# Mutating a minibinder against an HTH arsR-type domain-containing protein

Target, HTH arsR-type domain-containing protein: MPEKEKEDRMYELLADLCKMLSNPKRLEIIENLSGEEKSVSELVSEVGIRQANLSQHLAELRKRGLVETRKEGAKVYYRIANPKIVQACDLVREVLLERLSEKENLIKG

Starting minibinder: SKSLVEQVKERGEAAIDAAVDSGKPSENQIAAVWLTVAAALILDYMKEQGYSQEERERAAKKLLKLYDKILN

The predicted pose of the binder on its target:
Amino acid sequence: MPEKEKEDRMYELLADLCKMLSNPKRLEIIENLSGEEKSVSELVSEVGIRQANLSQHLAELRKRGLVETRKEGAKVYYRIANPKIVQACDLVREVLLERLSEKENLIKG
Amino acid sequence: SKSLVEQVKERGEAAIDAAVDSGKPSENQIAAVWLTVAAALILDYMKEQGYSQEERERAAKKLLKLYDKILN
Repeated sequence: MPEKEKEDRMYELLADLCKMLSNPKRLEIIENLSGEEKSVSELVSEVGIRQANLSQHLAELRKRGLVETRKEGAKVYYRIANPKIVQACDLVREVLLERLSEKENLIKG
Repeated sequence: SKSLVEQVKERGEAAIDAAVDSGKPSENQIAAVWLTVAAALILDYMKEQGYSQEERERAAKKLLKLYDKILN
């Protein structure tokens, strides 16, 4: 793949990823998987959405390589494919919290 | 006559302010926050690695187009 096409592809993937991660429930799923792998039933319980909706979110995350599966008999477990996505979520949280803190200080002043 | 890198920083600050000031930010506003963090990391990395100002301006142009794509 020519180098210019790879660069254009990267920016397209970035835009798609930003839109995909804007969904609060997909972020909640990533957070629940940050420490250990979990089954679909565990995620349903912890995220509190219908299994069909959870399965669709997991499919979108898996399609983009953010989560992966492991089979153990009839059970399927999900885990974070690359821990860098958890680090990215933490960084976004820090940016938002820092800005909120700055606005609180300006209001008090 | 602000540079494109500076325009990316201004777009990012506005995106963060919009999301923080919203009681319930839209999915597009949240996506713009993600883009803001990624853009800062990309441009900082390029500067640290010795990319020229011209190279960083070209990257900034593409990043500004992504803000338009996400918010439209």

All structures and binding effects here are computed predictions, not measurements.

## E13D, A19V and I30F

Problem: How do E13D and A19V in binder helix 1, with I30F in helix 2, affect the starting template?

Solution: The mutant ranks higher and becomes the template. Unlike their predecessors, Asp13 and Val19 engage the target steadily: Asp13 forms a salt bridge and backbone hydrogen bond with Arg99, and Val19 meets Leu96. Phe30 replaces isoleucine against target Ser22. The added contacts plausibly help, but no mutation can be credited alone.

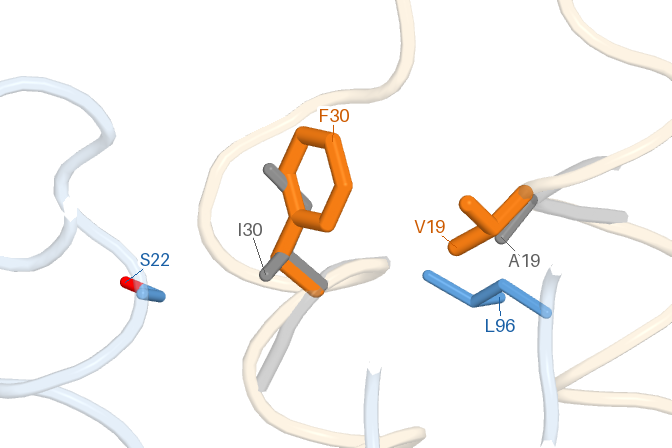
I30F and A19V by target Ser22 and Leu96, with old side chains gray, new ones orange and target residues blue. Throughout, dashed lines are the polar contacts of just the one model drawn; a bond that most other predictions lack is treated as absent in the text.

## I16R

Problem: What does I16R do in helix 1?

Solution: It ranks far lower, and the binder cannot be placed reliably. Ile16 lies against target Val95 and Arg99, where a long, positive side chain probably suits neither neighbor.

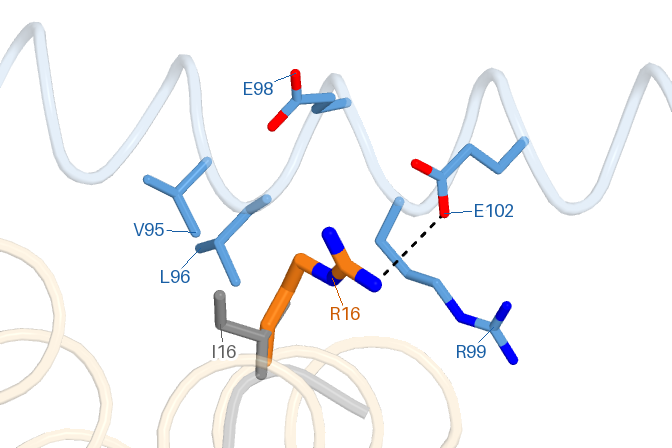
I16R near target Val95, Leu96 and Arg99.

## A59Y and I70W

Problem: How does helix 3 take A59Y and I70W?

Solution: The pair ranks higher and is kept. Ile70 touched only target Lys19, whereas the broader Trp70 also covers Ala15 and Cys18. Position 59 trades a glancing contact with target Tyr11 for one with Leu14. Binder Ala38 and Leu66 lose target Leu14, while Leu66 gains Ala15.

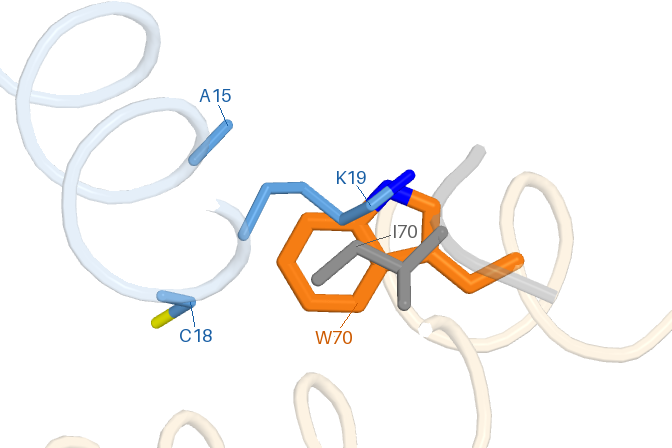
I70W beside target Ala15, Cys18 and Lys19.

## Y59A

Problem: What happens when Y59A restores the original alanine?

Solution: The reversion ranks higher and joins the template. Ala59 grazes target Tyr11 instead of Leu14, binder Ala38 regains Leu14, and binder Leu66 leaves Tyr11. This isolates I70W as the useful half of the previous pair.

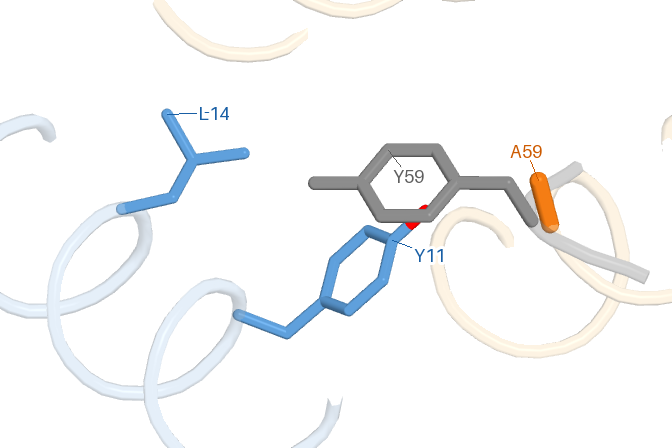
Y59A near target Tyr11 and Leu14.

## I16Q

Problem: Where does I16Q, in helix 1, rank?

Solution: Far lower, so Ile16 stays. Glutamine still reaches target Val95 and Arg99, and binder Val37 gains Val95, but binder Asp13 loses its bonds to Arg99. Together with I16R, this suggests that the site prefers a nonpolar side chain.

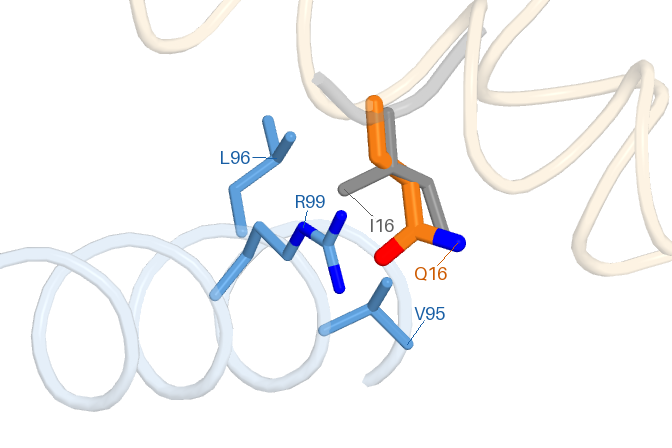
I16Q beside target Val95, Leu96 and Arg99.

## V20E and W34V

Problem: What follows from V20E in helix 1 and W34V in helix 2?

Solution: The mutant ranks far lower, with no dependable binding arrangement. In the template, Val20 contacts target Arg99, Leu100 and Lys103. Trp34 touches target Cys18, Leu21, Leu27, Ala88, Cys89 and Val92, and hydrogen-bonds to Leu21's backbone. A charge beside Leu100, or valine's lack of a hydrogen-bonding side chain, could be responsible.

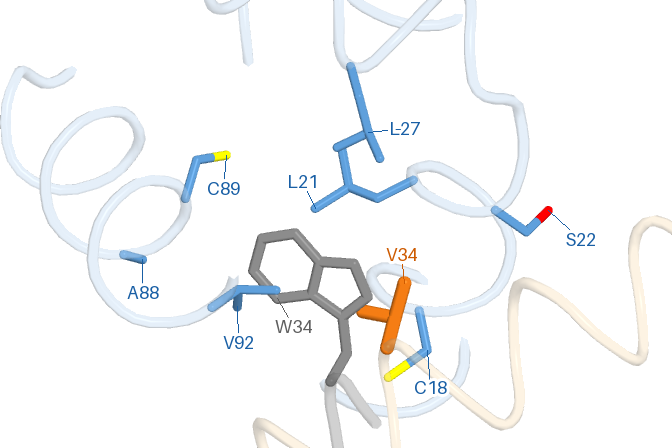
W34V among target residues including Cys18, Leu21 and Val92.

## L35Y

Problem: How does L35Y fare in helix 2?

Solution: It ranks far lower, and its docking is uncertain. Leu35 rests on target Leu14, and a larger ring with a polar hydroxyl may not fit there.

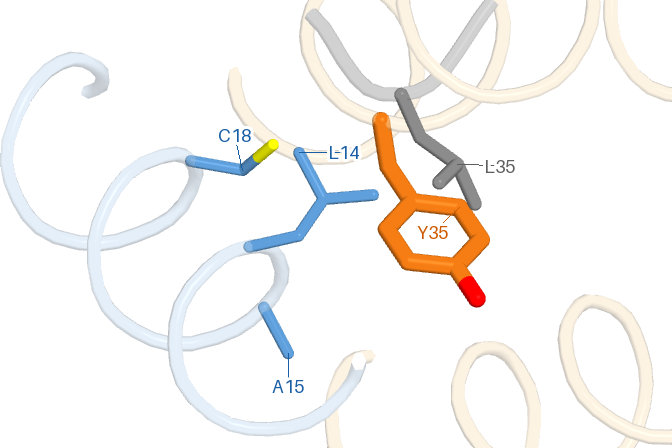
L35Y by target Leu14, Ala15 and Cys18.

## D13H, V20Y and F30N

Problem: What if D13H and V20Y in helix 1 accompany F30N in helix 2?

Solution: The combination ranks far lower. His13 touches target Arg99 without aspartate's bonds. Tyr20 keeps target Leu100, leaves Arg99 and Lys103, and hydrogen-bonds to Leu96's backbone; Asn30 bonds to that of target Ser22. Binder Ile16 shifts from target Val95 to Leu96, which binder Val19 loses. The new hydrogen bonds apparently cannot offset the disturbed packing.

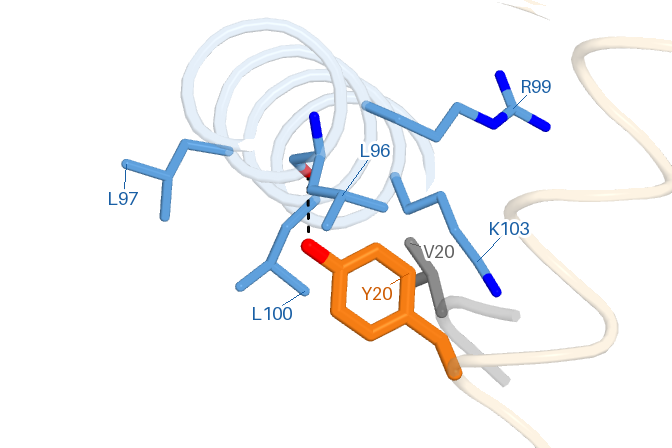
V20Y near target Leu96, Arg99, Leu100 and Lys103.

## N28Q and A31E

Problem: How do N28Q and A31E in helix 2 compare with the template?

Solution: They rank far lower. Gln28 loses Asn28's hydrogen bond to target Lys19. Glu31 retains alanine's contact with Lys19 and gains a backbone hydrogen bond to target Ser22, but gives up Cys18. The lost bond or crowding at position 31 may be the cost.

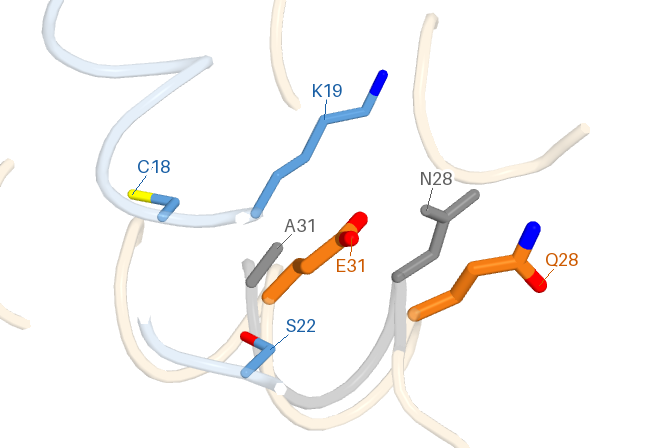
A31E and N28Q by target Cys18, Lys19 and Ser22.

## N28S and L63M

Problem: What comes of N28S in helix 2 with L63M in helix 3?

Solution: This mutant ranks lower. Met63 sits against target Tyr11 as leucine did, while Ser28 loses the bond to target Lys19. Asparagine may have just the reach required, though position 28 is not tested alone.

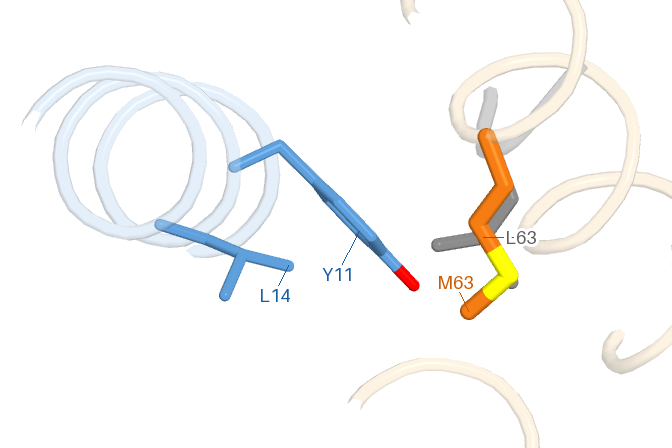
L63M beside target Tyr11 and Leu14.

## W34N

Problem: What is the effect of W34N in helix 2?

Solution: The mutant ranks higher and becomes the template. Tryptophan's broad packing and its bond to target Leu21 disappear; Asn34 instead touches target Cys18 and hydrogen-bonds to its backbone. Valine's side chain could not supply this bond, but the contacts do not explain why asparagine outranks tryptophan.

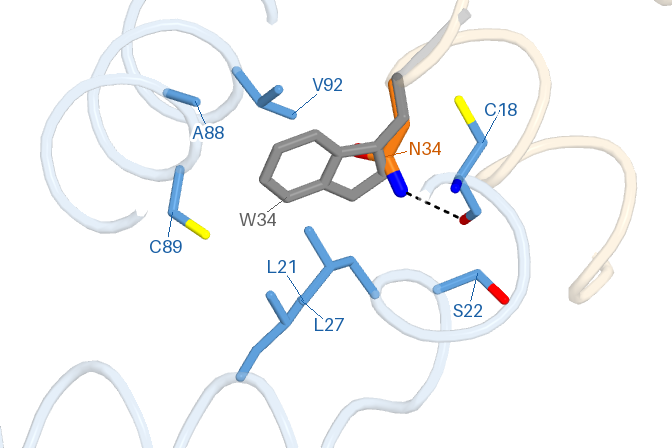
W34N among target residues including Cys18, Leu21 and Val92.

## A38L

Problem: Does A38L in helix 2 change the ranking?

Solution: It ranks about the same, so Ala38 stays. Leucine settles against target Leu14, which alanine only brushes. Binder Ile42 also reaches Leu14, and binder Glu27 meets target Lys19. More contact need not strengthen predicted binding.

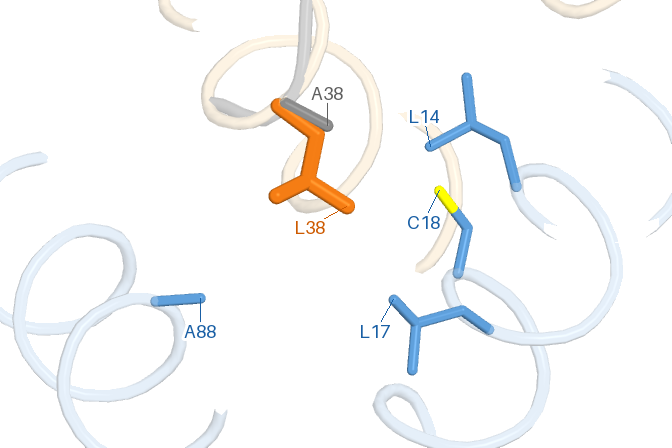
A38L near target Leu14, Leu17, Cys18 and Ala88.

## D17L, A31L and L35Y

Problem: How does D17L in helix 1 combine with A31L and L35Y in helix 2?

Solution: The trio ranks far lower and yields no trustworthy complex. In the template, Asp17 forms salt bridges with target Arg99 and Lys103, while Ala31 and Leu35 both meet target Cys18. L35Y was damaging alone and may suffice here, leaving the other mutations' effects unknown.

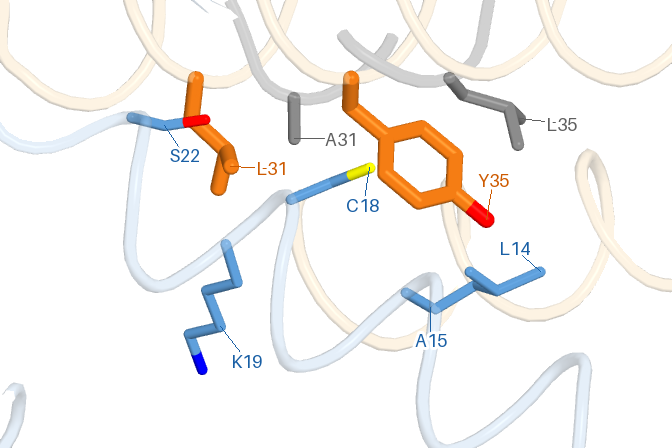
A31L and L35Y by target Leu14, Cys18 and Lys19.

## D13W, D21T and K62H

Problem: What about D13W and D21T in helix 1, plus K62H in helix 3?

Solution: The rank is essentially unchanged, and the template stands. Salt bridges to target Arg99, Lys103 and Asp8 go, but Trp13 still touches Arg99, Thr21 touches Lys103, and His62 keeps target Glu7 and Tyr11. These charges seem replaceable, although gains could be masking losses.

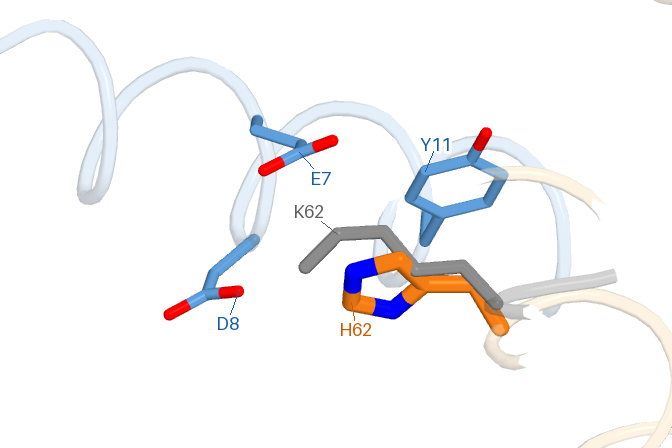
K62H beside target Glu7, Asp8 and Tyr11.

## N28Y, A31H and L66K

Problem: Where do N28Y and A31H in helix 2, with L66K in helix 3, leave the design?

Solution: It ranks far lower, without a reliable placement. The mutations replace Asn28, bonded to target Lys19; Ala31, against target Cys18 and Lys19; and Leu66, against target Ala15. Added bulk or charge may disrupt this patch.

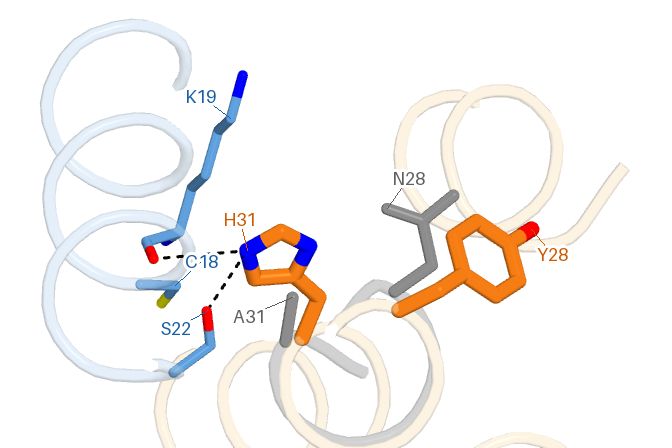
A31H and N28Y near target Cys18, Lys19 and Ser22.

## V20I and W70Y

Problem: How do V20I in helix 1 and W70Y in helix 3 fare?

Solution: They rank lower and are dropped. Ile20 adds target Leu96 to valine's contacts. Tyr70 hydrogen-bonds to target Ala15's backbone but loses Cys18 and Lys19, and binder Ala31 also loses Cys18. Thinner coverage there is a plausible cause, though the mutations are not separated.

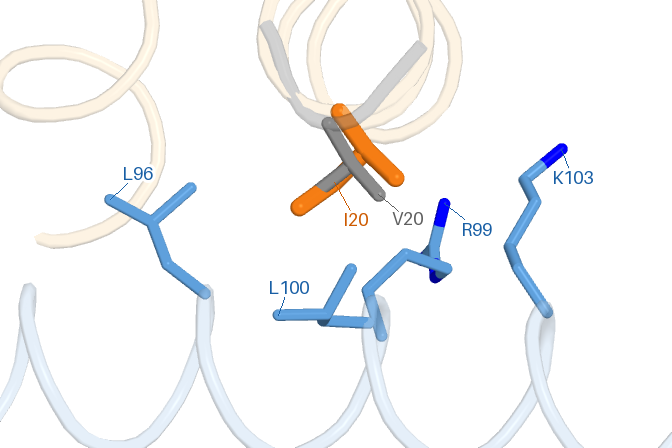
V20I by target Leu96, Arg99, Leu100 and Lys103.

## The resulting design

The best design carries E13D, A19V, I30F, W34N and I70W, and ranks far higher than the start, with a confidently predicted interface.

Its sequence: SKSLVEQVKERGDAAIDAVVDSGKPSENQFAAVNLTVAAALILDYMKEQGYSQEERERAAKKLLKLYDKWLN

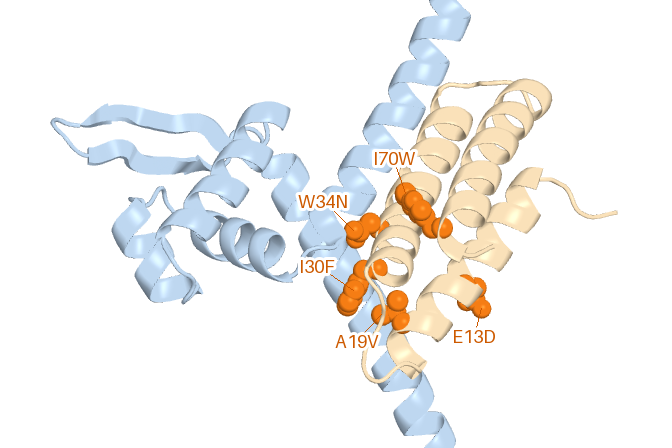
The whole complex, with the target pale blue, the binder pale orange and side chains differing from the start as orange spheres.

## What this target wants from a binder

Along target Leu91 to Lys103, the predictions favor compact nonpolar side chains: binder Ile16, Val19, Val20, Val33 and Val37. Binder Asp13, Asp17 and Asp21 complement target Arg99 and Lys103, though the charges at 13 and 21 appear negotiable.

Along target Glu7 to Ser22, they favor hydrogen-bonding asparagines at binder positions 28 and 34, a small Ala31, an aliphatic Leu35 and a broad aromatic Trp70. Binder Phe30, Lys62, Leu63 and Leu66 complete the surface. The evidence is cleanest at positions 16, 34, 35 and 70.

The predictions disfavor polar or charged residues at binder position 16 and tyrosine at 35 or 59. Combined mutants also caution against enlarging Ala31, replacing Asn28, or putting glutamate or tyrosine at 20.